# Substitutions in a minibinder against Holliday junction resolvase

The target, Holliday junction resolvase: MKTKYKGYRVERKIKQNLEREGWIVVRAGGSFGKADLVCIKKGVCVFFQVKSTRKDKIYYKGYMGKMLEGFPFYVVVDFGYGDIEVFEPANVLEKGKGENFEEFIRKFC

The starting binder: SAEEREAARLRRELKRVLEAVERRHAKSDEERRERRAFIAFVERGSRRLPEEDRLVILRVMILFARAALKSGDFEQLQDQIDDLLPQ

Predicted complex (target, then binder):
Amino acid sequence: MKTKYKGYRVERKIKQNLEREGWIVVRAGGSFGKADLVCIKKGVCVFFQVKSTRKDKIYYKGYMGKMLEGFPFYVVVDFGYGDIEVFEPANVLEKGKGENFEEFIRKFC
Amino acid sequence: SAEEREAARLRRELKRVLEAVERRHAKSDEERRERRAFIAFVERGSRRLPEEDRLVILRVMILFARAALKSGDFEQLQDQIDDLLPQ
């Protein structure tokens, strides 16, 4: 229960950041299994799985494909203190090795 | 136009998915009501799409409708599709 509520807060923050940049953001829910958010802007759709950690890395165990349902799939990790980074799926996602989230989502403008 | 032709194709695909949803076995009167509401909601929503991103939104609606068909979670998926649509 705690983990579910914590996940909603981080997910909400990321959704708000996307919406501020003009994205349509929909929770994917458990129905797709692997993604938390479906995000649409200017004919582009991107799937995100959202993770958060206080540590310098995550050993990622989720969906490893670069595409989900014909759209790009990425992992967004909130490392805290304003550090939100985007990764292609990989076994280890390290703080500082991803792409800055705000730069990533602005590229679709 | 090519865009109108593609939209028509996607609407036919959505119709096929909703027909499958309608044929899905319902365990209870509640599930049957939820299913009926879902179908009506998606049909109405598909006719009110914003001009911008219309094709992508249709594709995503189809994905959510297929997920509803598979899971039977019609109320949840209706709420998710509602988030795609303008207020």
């Amino acid at each position: 229960m705690k983990t579910k509520y914590k996940g909603y807060r981080v997910e909400r923050k990321i959704k708000q950041n996307l919406e501020r940049e003009g994205w349509i953001v929909v929770r994917a829910g458990g129905s797709f299994g692997k993604a938390d958010l479906v995000c649409i802007k200017k004919g582009v759709c991107v799937f995100f799985q959202v993770k958060s950690t206080r540590k310098d890395k995550i050993y990622y165990k989720g969906y490893m494909g670069k595409m989900l349902e014909g759209f790009p799939f990425y992992v967004v990790v909130d490392f805290g203190y304003g550090d939100i980074e985007v990764f292609e799926p990989a076994n280890v996602l390290e703080k500082g090795k991803g792409e800055n989230f705000e730069e990533f989502i602005r590229k679709f403008c | 136009s090519a865009e109108e032709r593609e939209a028509a194709r996607l609407r036919r695909e959505l119709k096929r998915v909703l027909e499958a949803v309608e044929r899905r076995h319902a365990k209870s009167d509640e599930e049957r009501r939820e299913r009926r509401a879902f179908i009506a909601f998606v049909e109405r929503g598909s006719r009110r799409l914003p001009e911008e991103d219309r094709l992508v939104i249709l594709r995503v609606m189809i994905l959510f409708a297929r997920a509803a068909l598979k899971s039977g979670d019609f109320e949840q998926l209706q709420d998710q599709i509602d988030d795609l649509l303008p207020q």

Binding was never measured, and all structures and outcomes described here were computed predictions.

## Design 1: L84W

The substitution L84W was predicted to impair binding severely relative to the starting design. In binder helix 4, leucine had rested against target V26. Tryptophan also reached target I24 and I40, but binder D83 lost contact with target V26, and binder D53 no longer packed against target K42. The bulky ring may have disturbed the surrounding fit.

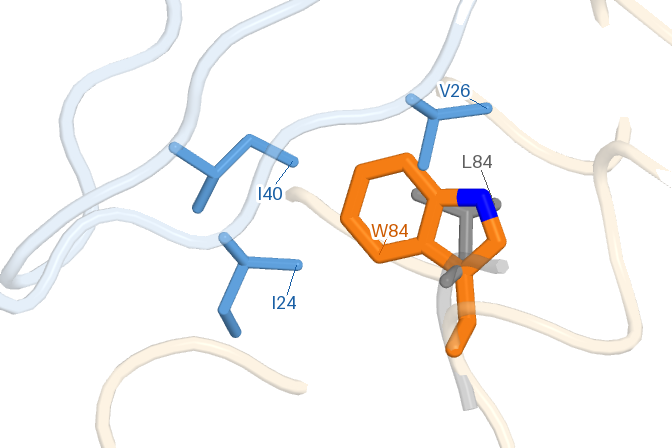
L84W beside target I24, V26 and I40, with the old side chain gray, the new one orange and target residues blue. Dashes in these pictures mark polar contacts in a single prediction; the discussion ignores those that don't recur across predictions.

## Design 2: F64Y + S71K + D83N

With F64Y + S71K + D83N, the modelled interface deteriorated. In binder helix 3, Y64 exchanged contact with target A28 for S31 and hydrogen-bonded to the target R27 backbone, while binder Q80 lost its own bond there, suggesting competition. Binder K71 bonded to the target G30 backbone, and binder N83 stayed against target V26. No single substitution could be blamed.

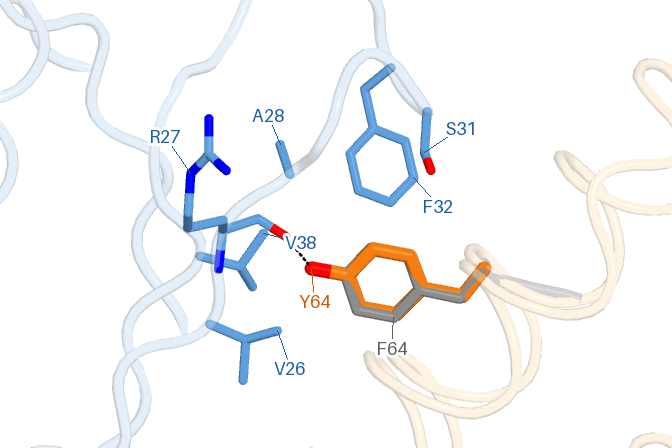
F64Y with target V26, R27, A28, S31 and F32.

## Design 3: L84A

The L84A design was expected to be a weaker binder. Alanine only grazed target I24 and V26, and despite some new contacts elsewhere, binder Q80 lost its hydrogen bond to target R27. Together with L84W, this suggested that the hydrophobic patch suited a side chain of about leucine's size.

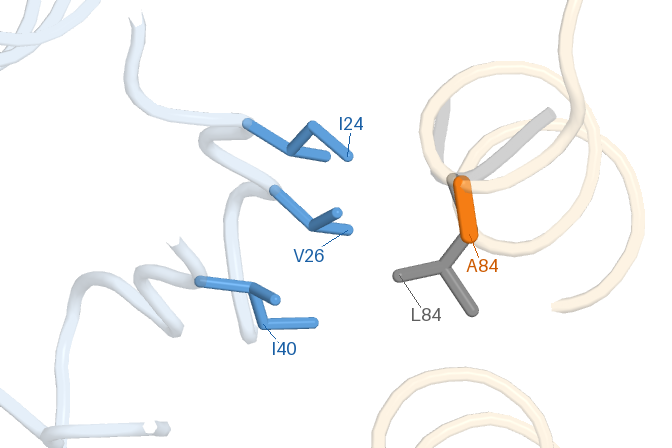
L84A near target I24, V26 and I40.

## Design 4: E52F + F64Y + Q80L

Combining E52F + F64Y + Q80L was predicted to destabilize the complex greatly. The binder could not be placed reliably, so its new contacts were unknown. Previously, binder E52 had brushed target K42, and binder F64 had lain against target V26, A28 and F32. Leucine could not reproduce the side-chain hydrogen bonds from binder Q80 to the target R27 and A28 backbone, one plausible contributor.

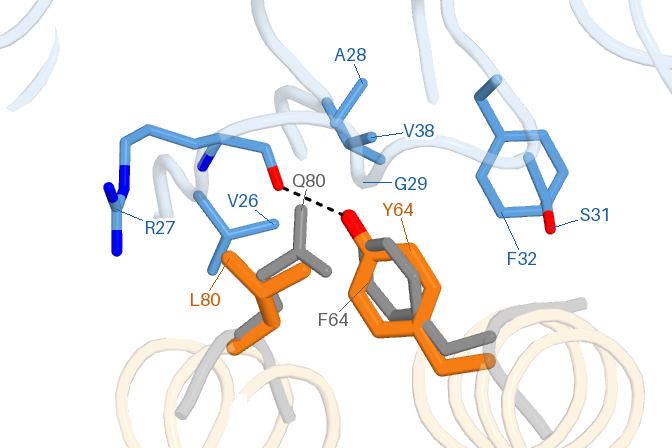
F64Y and Q80L with target V26, R27, A28 and F32.

## Design 5: D53E + L63K + L84F

The modelled interface deteriorated with D53E + L63K + L84F. In the binder loop, the longer E53 reached target I24 and K41 but lost the hydrogen bond to target G43. Binder K63 added a salt bridge to target E69, and binder F84 spread across target I24, V26 and I40. These gains apparently did not offset the losses, which included the contacts of binder R59 with target F71 and binder V60 with target V38.

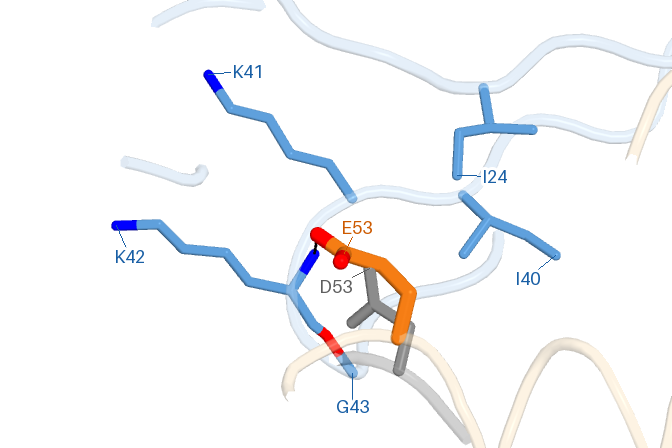
D53E among target I24, I40, K41, K42 and G43.

## Design 6: A67W + D83L + L84V

A much weaker binder was expected from A67W + D83L + L84V. In helix 3, binder W67 covered target A28, S31 and F32, where alanine had made little contact. However, binder L83 and V84 both lost target V26, and binder D53 lost its packing and its hydrogen bond to target K42. Added bulk at one end may have shifted the whole interface, although the substitutions were not separated.

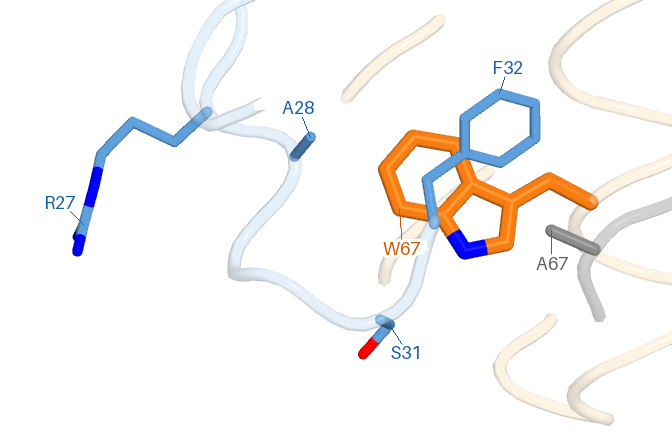
A67W beside target R27, A28, S31 and F32.

## Design 7: D53N

The substitution D53N was predicted to improve binding, and this design replaced the starting one as the current lead. Asparagine in the binder loop kept the contact with target I40 and the hydrogen bonds to the target K42 and G43 backbone, while giving up packing against K42. Binder F64 gained contact with target V38, and binder Q80 with target V26. A neutral amide, able to both donate and accept hydrogen bonds, may have suited this backbone site better than a carboxylate.

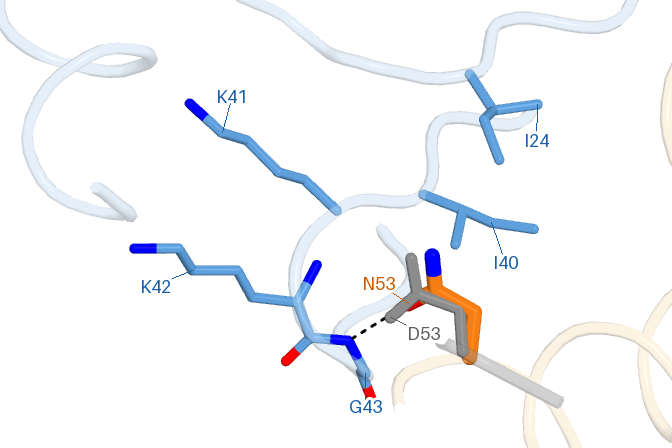
D53N with target I40, K41, K42 and G43.

## Design 8: V60W + Q80V + D83I

Adding V60W + Q80V + D83I to the current lead was predicted to impair binding severely. No dependable binding orientation emerged, leaving only the old contacts as clues. Binder V60 in helix 3 had nestled against target V38 and I40, where tryptophan may have been too large. Valine could not supply the side-chain hydrogen bonds of binder Q80, and the effect of replacing binder D83, beside target V26, was unresolved.

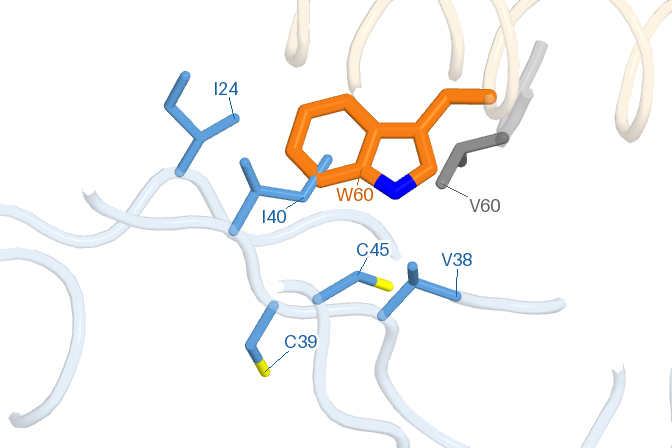
V60W superimposed on the earlier design's pose, near target V38, I40 and C45.

## Design 9: S71T

S71T left predicted binding essentially unchanged. The serine in binder helix 3 had only skimmed target S31, and threonine made no persistent contact, so there was probably little to lose.

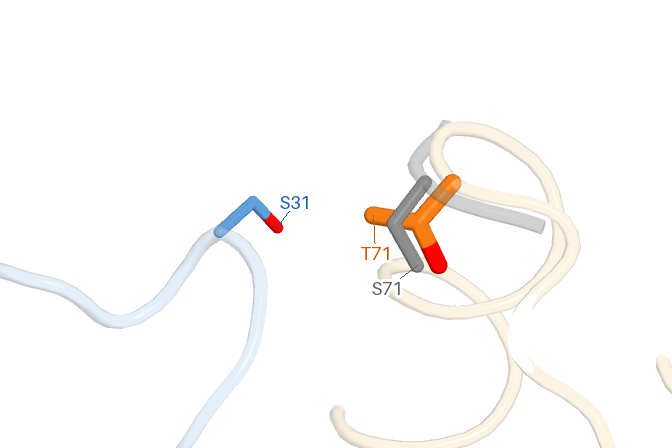
S71T near target S31.

## Design 10: G45A + L55V + S71N

The G45A + L55V + S71N design was expected to bind about as well as the current lead. Binder positions 45, in helix 2, and 55, in helix 3, had no lasting target contact before or after, and N71 lost serine's faint contact with target S31. Binder V60 lost target I40 and binder F64 lost target V38, without evident cost.

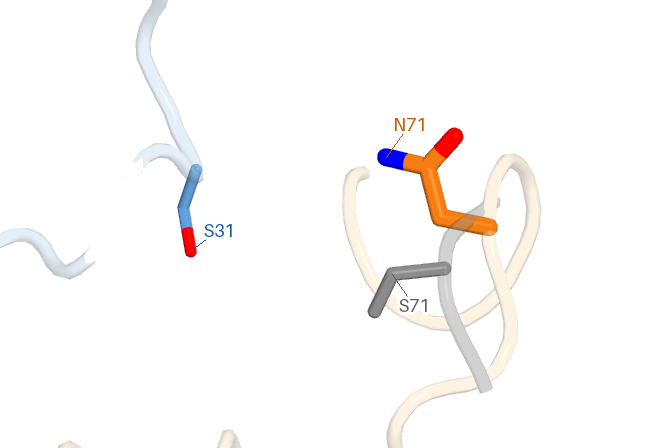
S71N near target S31.

## Design 11: E52I + R59M + S71D

With E52I + R59M + S71D, the modelled interface deteriorated sharply. Binder I52 still met target K42, binder M59 still met target F71, and binder D71 had no stable contact. Elsewhere, binder V56 traded target F71 for I40, and binder F64 lost target V38. These modest shifts did not explain so large a decline. All three substitutions altered charge, which may have mattered.

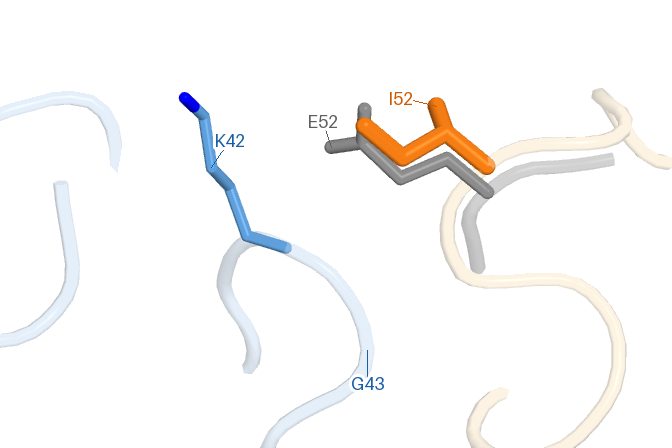
E52I beside target K42 and G43.

## Design 12: A40R

A40R made no appreciable difference to the predicted stability of the complex. Neither alanine nor arginine at this position in binder helix 2 engaged the target, which probably explained the tolerance.

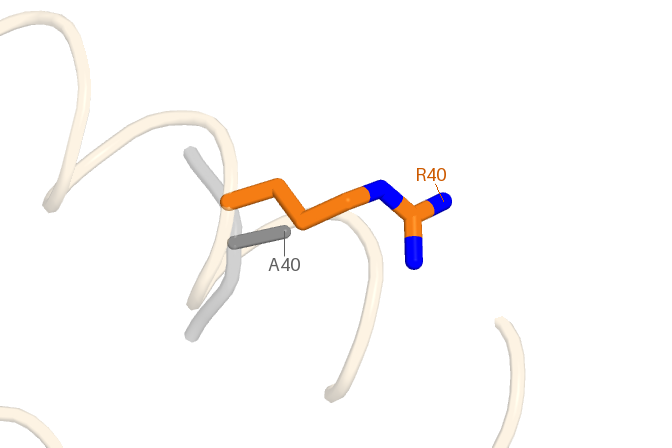
A40R, with no target residue close enough to be shown.

## Design 13: E52A + V56D + L63V

E52A + V56D + L63V was predicted to destabilize the complex greatly. Binder V56, in helix 3, had sat against target G43, C45 and F71, whereas aspartate instead hydrogen-bonded to the target V44 backbone. A charge in this largely nonpolar site was a plausible, though unisolated, cause. Binder A52 lost target K42, while binder V63 kept target E69 and added F32. Binder N53 and Q80 also lost their hydrogen bonds to target G43 and A28, respectively.

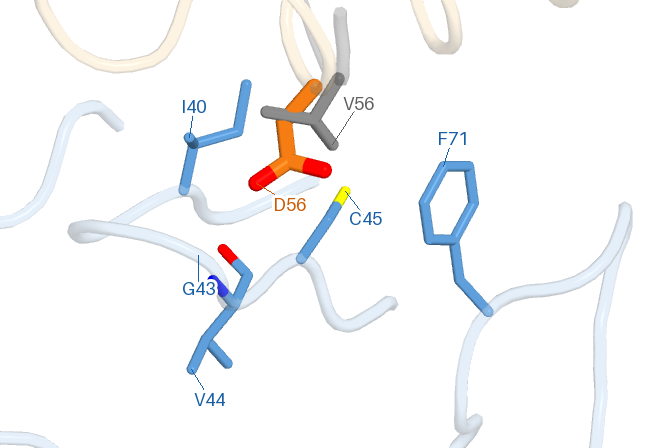
V56D among target I40, G43, V44, C45 and F71.

## Design 14: S71A

The modelled interface held steady with S71A. Like serine, alanine made only glancing contact with target S31, suggesting that the binder did not need a hydroxyl here.

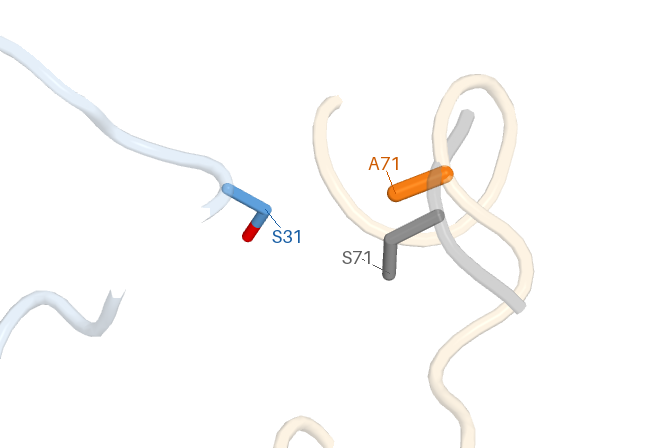
S71A near target S31.

## Design 15: N53I

N53I was expected to give a weaker binder than the current lead. Isoleucine leaned on target K42 instead of I40 and lost the hydrogen bonds to the target K42 and G43 backbone. Nearby, binder V56 exchanged target C45 and F71 for I40. Alongside the aspartate and glutamate designs, this pointed to a preference for a short, neutral, polar side chain in the loop.

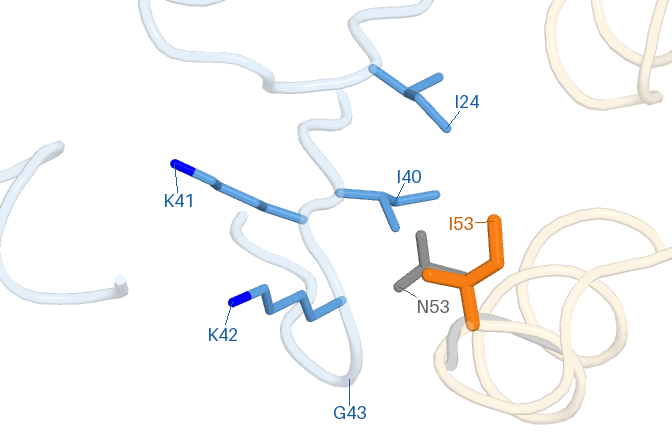
N53I with target I40, K41, K42 and G43.

## Design 16: F41R + E51R + D83I

With F41R + E51R + D83I, the modelled interface improved, and all three substitutions were retained. Binder positions 41, in helix 2, and 51, in the loop, made no sustained target contact before or after. Binder I83 lay against target V26 as aspartate had, but offered it a nonpolar partner. That match may have helped, although D83I was never tested alone and had not rescued design 8. The rise in the binder's net charge could also have contributed.

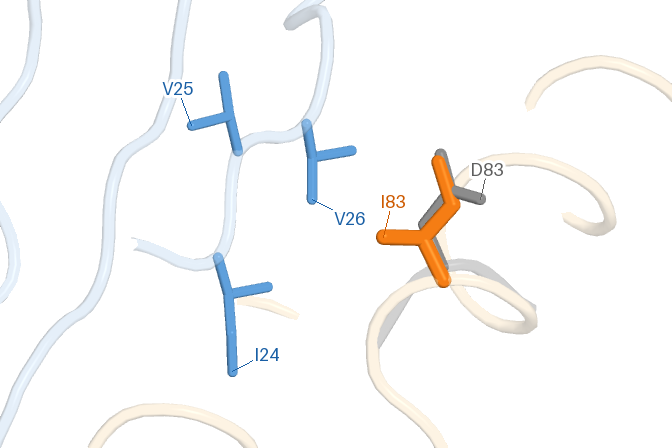
D83I beside target I24, V25 and V26.

## The final design

Design 16 was the best overall. It carried F41R + E51R + D53N + D83I, had a confidently modelled interface, and was expected to be a much stronger binder than the starting design.

Its sequence: SAEEREAARLRRELKRVLEAVERRHAKSDEERRERRAFIARVERGSRRLPRENRLVILRVMILFARAALKSGDFEQLQDQIDILLPQ

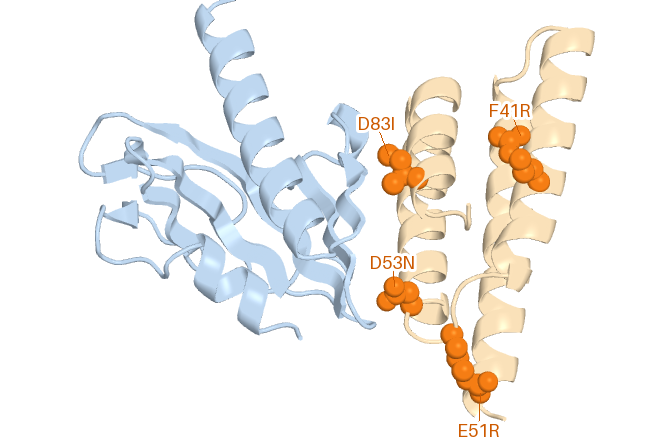
The whole final complex, with the target pale blue, the binder pale orange and side chains that differ from the start as orange spheres.

The predictions favored a hydrophobic core of well-fitted side chains. Binder V56, I57 and V60 covered the target surface formed by V38, I40 and C45, binder F64 met target V26, A28 and V38, and binder I83 and L84 converged on target V26. Leucine at binder position 84 outperformed both alanine and tryptophan. Along the flank, binder R59 rested on target F71, and binder L63 on target F32 and E69.

Around this core, the predictions favored neutral amides bonded to the target backbone: binder N53 at target K42 and G43, supported by binder E52, and binder Q80 at target R27 and A28. Binder positions 40, 45, 55 and 71 tolerated some substitutions without benefit.

The clearest changes to avoid were a large shift in size at binder position 84 and a hydrophobic residue at 53. Evidence from combined substitutions also cautioned against charge at binder position 56, tryptophan at 60 or 67, tyrosine at 64, and nonpolar replacements at 52 or 80. Extra contacts did not improve predicted binding when they came at the expense of the existing hydrogen bonds to the target backbone.